A binder for this site has to cover greasy methionine, proline and phenylalanine side chains while also accommodating the charged residues and exposed loop backbone between them. The target is a protein chain annotated as RNA signal recognition particle, from Pseudomonadota, and the binder is a helical minibinder of 77 residues.

Target sequence: MSYIDGFVIAVPTANKQKFIDHANNADSMFVEMGATRVVECWGDDIPDGSSTDFRKAVKASDDESVVLSWIEWPDKATRDAGMAKLEAMMENPEQADPRMDPVKNPMPFDGKRMIFGGFEPVVTLDG

Starting binder: SKEKKKRAKALKKEIRALLKKFKKKLKALRKSGDKKGARQAILRNFYDARSILGQLLEVGTKEEVYELWDEFLEIVK

Predicted starting complex, target first:
């Protein structure tokens, strides 16, 4: 059964290209770890809600755009193994990857407001 | 500049506070055998730390960023 990691991110609109560059570097690591697809979506038509919406969920300022992202994994076991590899890279300097280097691949958004988690697909319909 | 130095100092203070809390939380989770909680704490703090370091790179030095990144990695190790 496939598995999804999902993200909602407030990104300074001026940092769109920096975000794309960062994501290309970082997301290639997930593909190498067995992810079948990674998608980064720049907000285009984001409705304003009275109670909540995508912008409110991440406290996006007027200067920020919302990104919806996800990682598709073939199954949860592969996803868990990938997350373990990421952790091992942090634990072992000999496994350092330049894509995790904070100078070589800096993060161009406020990660403190990023929300994320793992999701089990419960309905899948193909067109 | 003087404004960049002030902001860099504030960012270093912020990330050191983050790392102190992270270290305490991770130690407790590992001691209790909560592997899932430990992984979640590492990921949350990875993104939080990287956010502050990205800002620090703009107003500080590469050496300052690497020093703090090494502190983060030492906690995870």
């Amino acid at each position: 059964m496939s598995y999804i990691d999902g993200f909602v991110i407030a990104v300074p609109t001026a940092n769109k290209q920096k975000f794309i560059d960062h994501a290309n570097n970082a997301d290639s690591m997930f593909v190498e770890m067995g992810a079948t697809r990674v998608v980064e979506c720049w907000g285009d038509d984001i409705p304003d809600g009275s109670s909540t919406d995508f912008r409110k969920a991440v406290k996006a300022s007027d200067d920020e755009s919302v990104v919806l992202s996800w990682i598709e994994w073939p199954d949860k076991a592969t996803r868990d193994a990938g997350m373990a590899k990421l952790e091992a890279m942090m634990e072992n300097p000999e496994q350092a990857d330049p894509r995790m280097d904070p100078v070589k691949n800096p993060m161009p958004f406020d990660g403190k407001r990023m929300i994320f988690g793992g999701f089990e697909p419960v309905v899948t319909l193909d067109g | 500049s003087k404004e960049k130095k002030k902001r860099a100092k504030a960012l270093k203070k912020e990330i050191r506070a983050l790392l102190k809390k992270f270290k305490k939380k991770l130690k407790a989770l590992r001691k209790s055998g909560d592997k899932k909680g430990a992984r979640q704490a590492i990921l949350r703090n990875f993104y939080d730390a990287r956010s502050i370091l990205g800002q620090l790179l703009e107003v500080g030095t590469k050496e300052e960023v690497y020093e703090l990144w090494d502190e983060f990695l030492e906690i995870v190790k």

The structures are computed, and every effect described here comes from a model's rating of the interface, with nothing measured. Each variant is compared with the parent, meaning the best design so far, and all substitutions are in the binder.

The first variant has tyrosine in place of Trp69, a third-helix residue that rests against the target's Pro102. Predicted binding is unchanged. Tyrosine keeps the proline contact and adds a hydrogen bond to the backbone of target Met100, so the smaller aromatic ring seems an adequate stand-in. The parent keeps tryptophan.

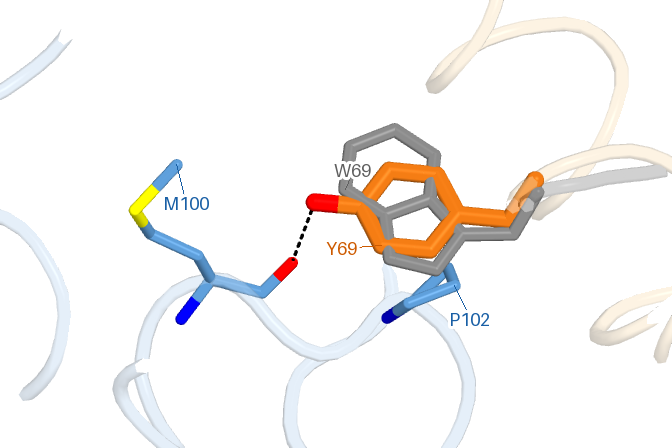
Tyrosine in place of Trp69 beside target Met100 and Pro102, with the old side chain gray, the new one orange and the target's residues blue. Dashes in these pictures mark polar contacts in a single prediction; the text follows the consensus of the predictions, so the two can differ.

Next comes histidine in place of Lys62, which lies against the target's Val103 from the third helix. This variant is level with the parent in the prediction and is set aside. Histidine touches the same valine, suggesting that the contact does not need lysine in particular.

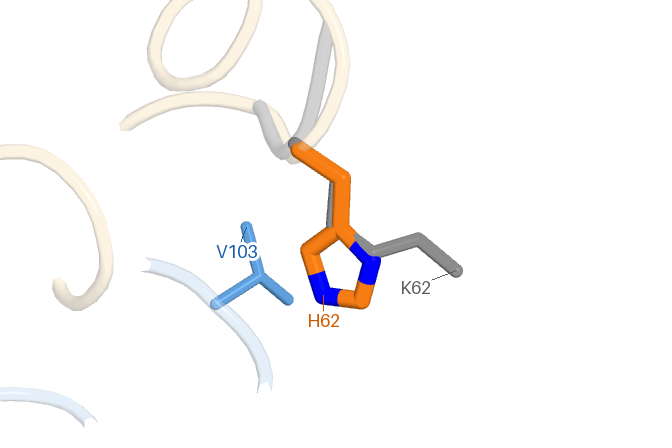
Histidine in place of Lys62, with target Val103.

Methionine in place of Arg39 is paired with alanine in place of Lys77. The second-helix arginine only grazes the target's Asp80, Met83 and Glu87, and the terminal lysine brushes its Glu91. Predicted affinity holds steady. Met39 settles against target Met83 and Glu87, Ala77 meets Glu91, and the binder's Arg30 gains a salt bridge to Glu87. These contacts bring no net benefit, and neither substitution is kept.

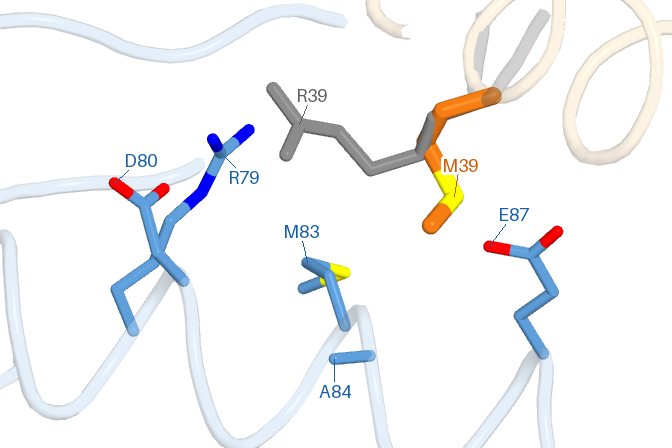
Methionine in place of Arg39, with target Arg79, Asp80, Met83, Ala84 and Glu87.

Another variant combines alanine in place of Arg39 with tyrosine in place of Leu57, a second-helix residue spanning the target's Val103 and Pro106. The pair is expected neither to help nor to hurt, so the parent stands. Ala39 hardly reaches target Glu87, and Tyr57 retains Val103 while giving up Pro106, a contact that appears dispensable here.

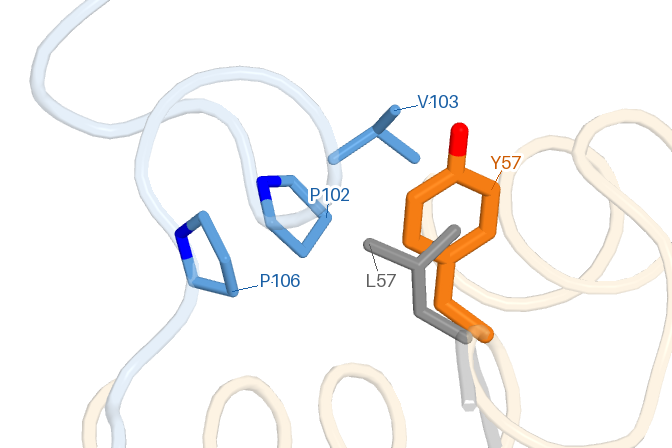
Tyrosine in place of Leu57, with target Pro102, Val103 and Pro106.

Valine in place of Asp48 changes a second-helix residue that leans on the target's Lys112 without forming a salt bridge. The variant is a better predicted binder and becomes the parent. Valine also lies against Lys112, while the binder's Ser51 loses its hydrogen bond to target Asp110. A nonpolar group probably suits the lysine's hydrocarbon stem better than an unpaired carboxylate, which is costly to strip of water and may also be repelled by Asp110.

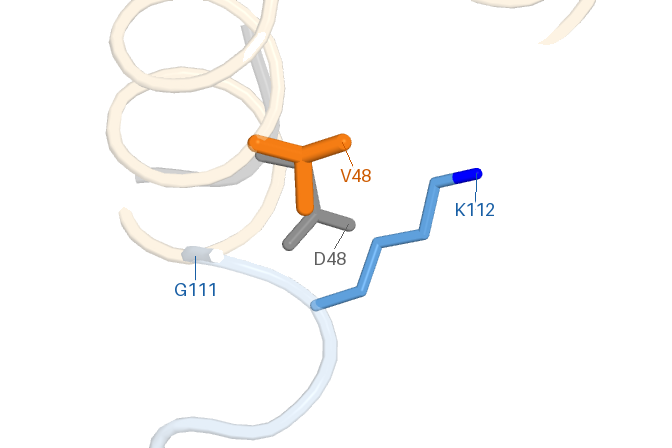
Valine in place of Asp48, with target Gly111 and Lys112.

With Val48 now in the background, methionine goes in place of Leu43, a second-helix neighbor of the target's Phe116. Predicted binding stays where it was, and leucine remains. Methionine only skims target Phe116 and Met90, which suggests that snug packing at this position matters little.

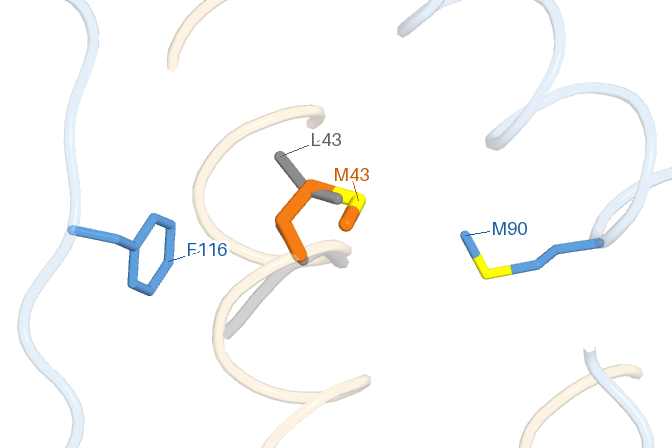
Methionine in place of Leu43, with target Met90 and Phe116.

Alanine in place of Gly54 adds a methyl group where the second helix makes only faint contact with the target's Pro106 and Met107. The prediction shows no real difference. The methyl reaches both residues, so there seems to be room for it, but filling that room earns nothing and glycine stays.

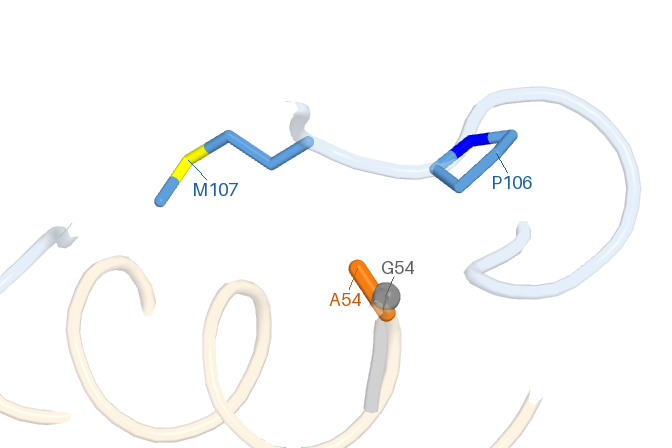
Alanine in place of Gly54, with target Pro106 and Met107.

Leucine in place of Arg50 replaces a second-helix side chain that hydrogen bonds to the backbone of the target's Met100 and Asn105 and lies along its Pro102 and Met107. Predicted affinity is about the same, and the parent is retained. Leucine keeps the nonpolar contacts without the hydrogen bonds. Those bonds may do little more than repay the cost of partly burying arginine's charge.

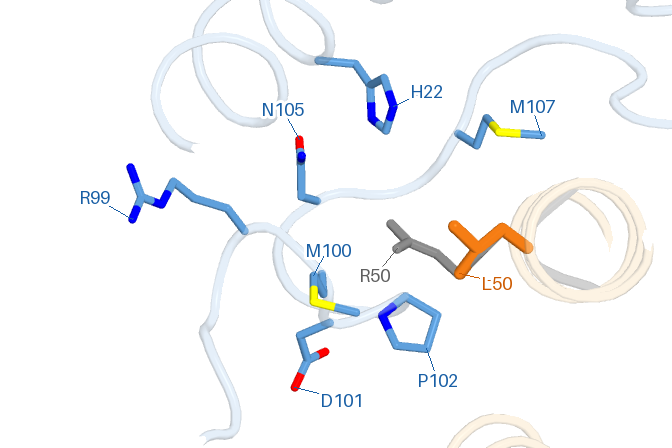
Leucine in place of Arg50, with target His22, Arg99, Met100, Asp101, Pro102, Asn105 and Met107.

Valine in place of Trp69 revisits the residue over the target's Pro102. This variant comes out far behind in the prediction and is dropped. Valine still touches the proline, but the binder's Arg50 loses Pro102 and its Phe72 loses target Met90. Since tyrosine is tolerated, the position probably needs a broad aromatic face, both to cover the proline and to support neighboring side chains.

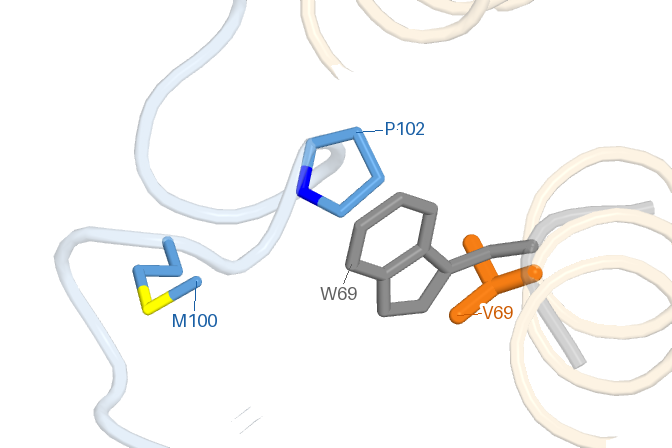
Valine in place of Trp69, with target Met100 and Pro102.

Glutamate in place of Leu57 arrives with glutamine in place of Phe72. The leucine covers the target's Val103 and Pro106, and the third-helix phenylalanine meets its Met90. Predicted affinity decreases sharply, so both are discarded. Glu57 holds only Val103, and Gln72 has no lasting contact with the target. Polar groups at these greasy spots are a plausible cause, though the blame cannot be divided between them.

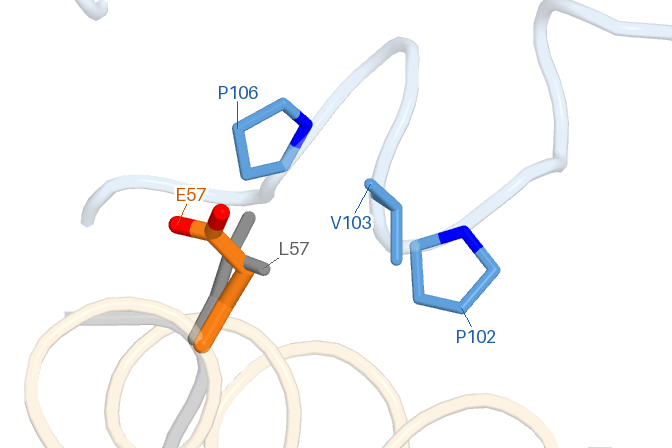
Glutamate in place of Leu57, with target Pro102, Val103 and Pro106.

The next pair is leucine in place of Gly54, near the target's Pro106 and Met107, and tryptophan in place of Leu73, which touches its Met90 from the third helix. The result is a much poorer predicted binder and is not kept. Leu54 meets target Pro106 and Pro108, and Trp73 stays on Met90, but the binder's Leu57 loses Pro106 and its Glu58 loses a salt bridge to target Lys18. Added bulk at either position may be shifting the helices out of their fit.

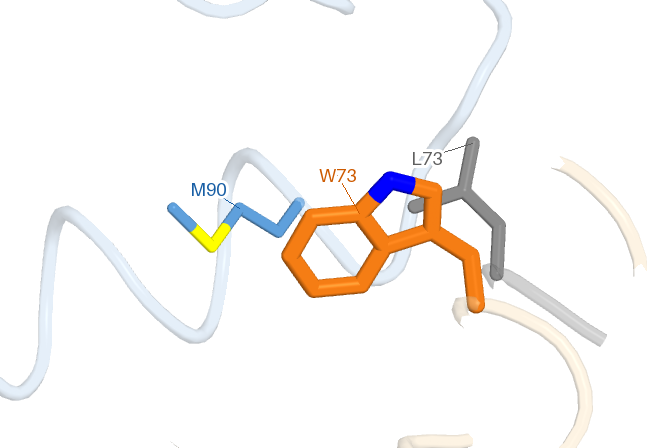
Tryptophan in place of Leu73, with target Met90.

Glycine in place of Leu73 removes that side chain from the target's Met90 altogether. Predicted binding is essentially unchanged, and the parent stays. Glycine scarcely contacts Met90 or Glu91, and the binder's Val76 also leaves Met90, while its Tyr66 gains target Pro102 and its Lys77 gains Glu91. Leu73 looks nonessential, perhaps because other contacts compensate.

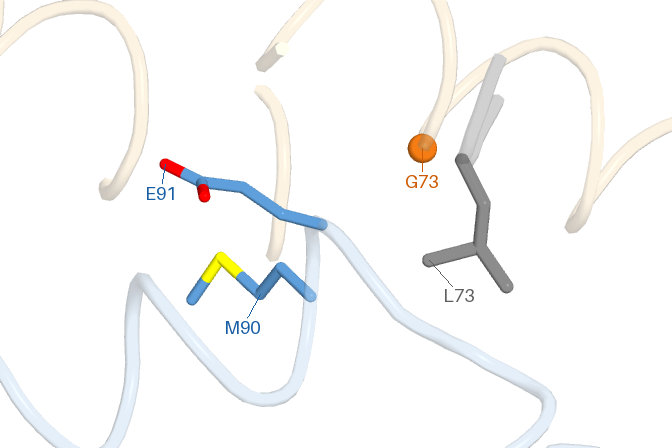
Glycine in place of Leu73, with target Met90 and Glu91.

Glutamate in place of Leu43 puts a charge at the position beside the target's Phe116. The variant ties with the parent in the prediction and is left behind. Glutamate still touches the ring, possibly through its methylenes with the carboxylate in solvent. As with methionine, the position behaves like a forgiving edge.

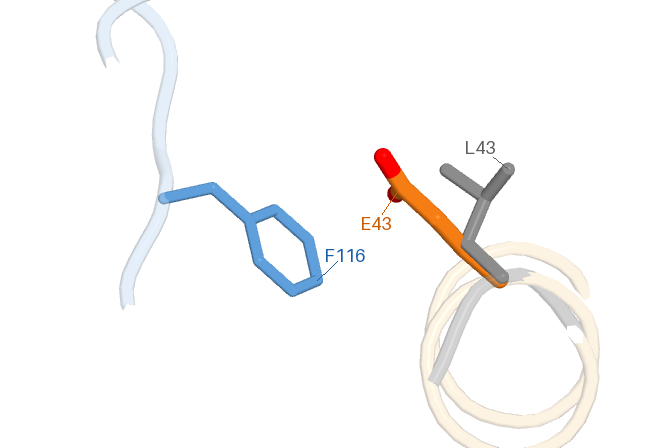
Glutamate in place of Leu43, with target Phe116.

Tyrosine in place of Trp69, over the target's Pro102, is now tried on the Val48 parent. Again predicted affinity does not move, and tryptophan is retained. The proline contact and the hydrogen bond to target Met100's backbone both recur, supporting the idea that either aromatic ring serves.

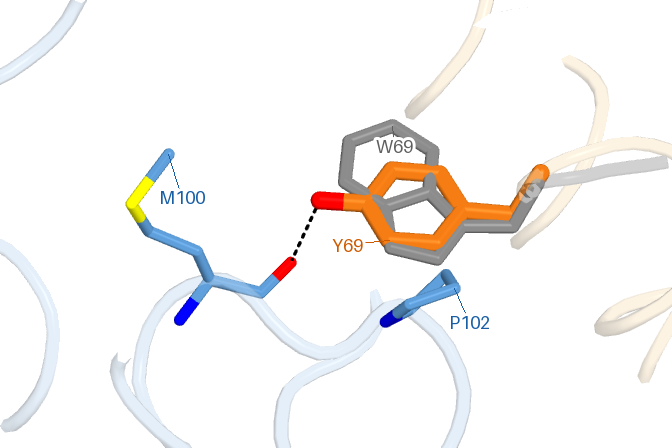
Tyrosine in place of Trp69, with target Met100 and Pro102.

Leucine in place of Arg39 is combined with valine in place of Lys77. In this parent the arginine lightly brushes the target's Asp80 and Glu87, and the lysine its Glu91. No effect on binding is predicted, so neither carries forward. Leu39 rests on Glu87 and Val77 on Glu91, but nonpolar contact with these acidic residues apparently offers little.

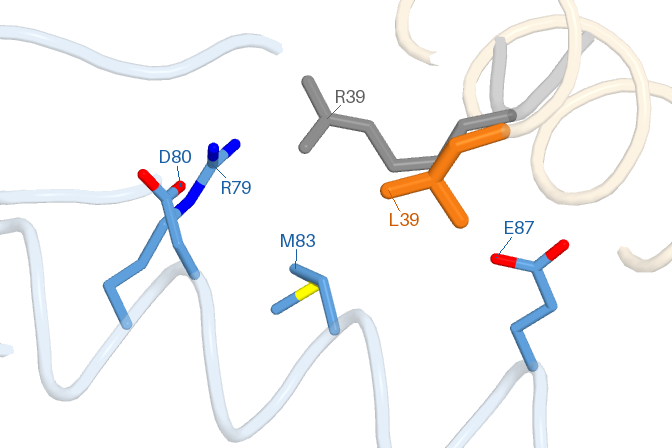
Leucine in place of Arg39, with target Arg79, Asp80, Met83 and Glu87.

Serine in place of Lys62 shortens the side chain next to the target's Val103. Predicted binding is comparable to the parent's, which is kept. Even serine reaches the valine, so neither length nor positive charge seems necessary here.

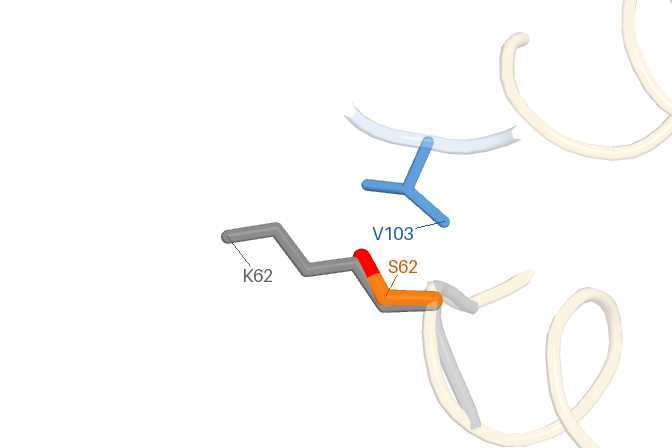
Serine in place of Lys62, with target Val103.

Tyrosine in place of Ser51 comes with alanine in place of Val65. The second-helix serine touches the target's Asp110 and hydrogen bonds to its Gly111 backbone, while the third-helix valine contacts its Pro102 and Val103. Together the substitutions are expected to hurt badly, and they are rejected. Tyr51 lies against target Phe109 and Asp110 without the hydrogen bond, Ala65 keeps only a trace of contact with Val103, and the binder's Glu58 loses target Lys18. Crowding at 51, lost packing at 65, or both could be responsible.

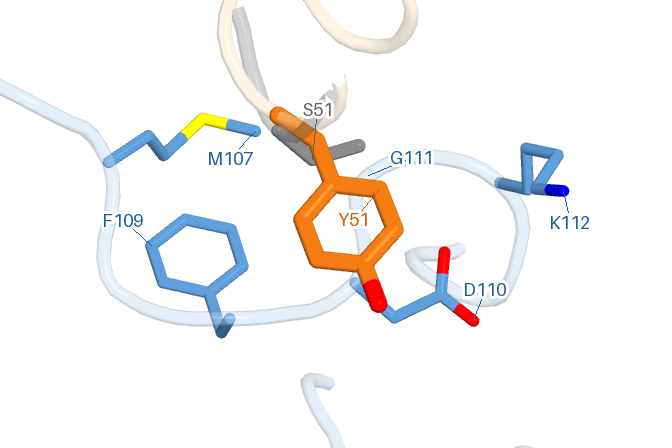
Tyrosine in place of Ser51, with target Met107, Phe109, Asp110, Gly111 and Lys112.

Glutamine in place of Arg50 is joined by glutamate in place of Lys62. The arginine bonds to the target's backbone at Met100 and Asn105 and flanks its Pro102 and Met107, while the lysine touches its Val103. Predicted binding is improved, and this variant becomes the parent. Gln50 keeps all those contacts except the Asn105 bond, and Glu62 stays on Val103, so the contacts alone do not explain the gain. A neutral hydrogen bond donor may be cheaper to bury than arginine, or the shift in charge may help. Neither substitution is tested alone, and simply removing the charge at 50 or 62 makes no predicted difference in the leucine and serine variants.

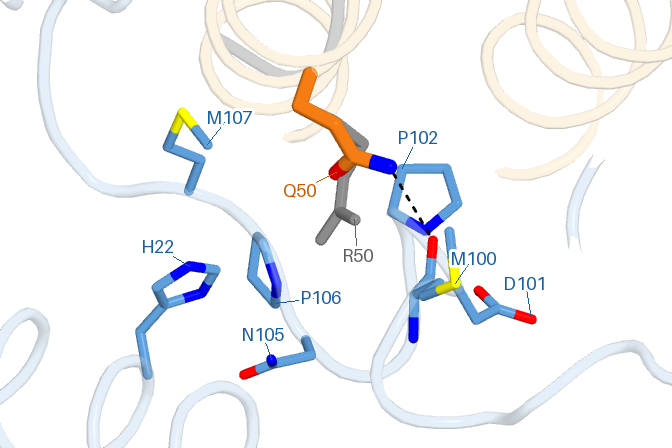
Glutamine in place of Arg50, with target His22, Met100, Asp101, Pro102, Asn105, Pro106 and Met107.

The best design overall carries Val48, Gln50 and Glu62. It comes out ahead of the starting binder in the prediction, and its interface is modelled with confidence.

Final binder: SKEKKKRAKALKKEIRALLKKFKKKLKALRKSGDKKGARQAILRNFYVAQSILGQLLEVGTEEEVYELWDEFLEIVK

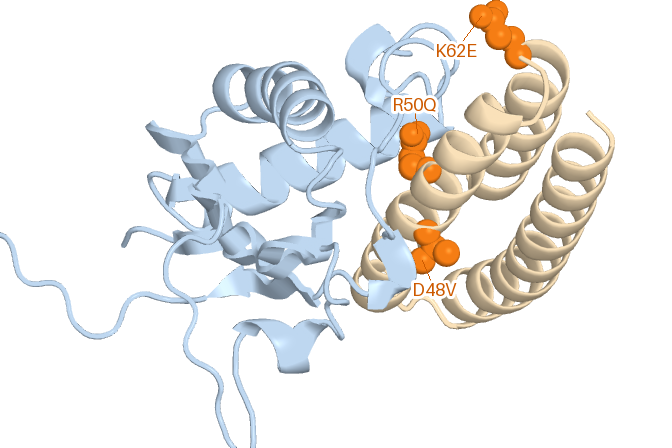
The whole final complex, with the target pale blue, the binder pale orange and the side chains that differ from the start as orange spheres.

The predictions favor a binder that covers the target's Pro102 with a large aromatic at position 69, either tryptophan or tyrosine, and avoids something as small as valine there. They prefer valine to aspartate at 48, against target Lys112, and favor Gln50 together with Glu62 along the target loop from Met100 to Met107. The binder's Ile42, Phe46 and Tyr47 cover target Met90, Met100, Met114 and Phe116, though their importance is untested.

On the evidence of paired substitutions only, it is safest to keep 51 and 54 small and to keep nonpolar side chains at 57, 65 and 72. The combinations to avoid are Glu57 with Gln72, Leu54 with Trp73, and Tyr51 with Ala65. Positions 39, 43 and 77 accept every replacement tried, and extra nonpolar contact at 39 and 77 brings no predicted gain.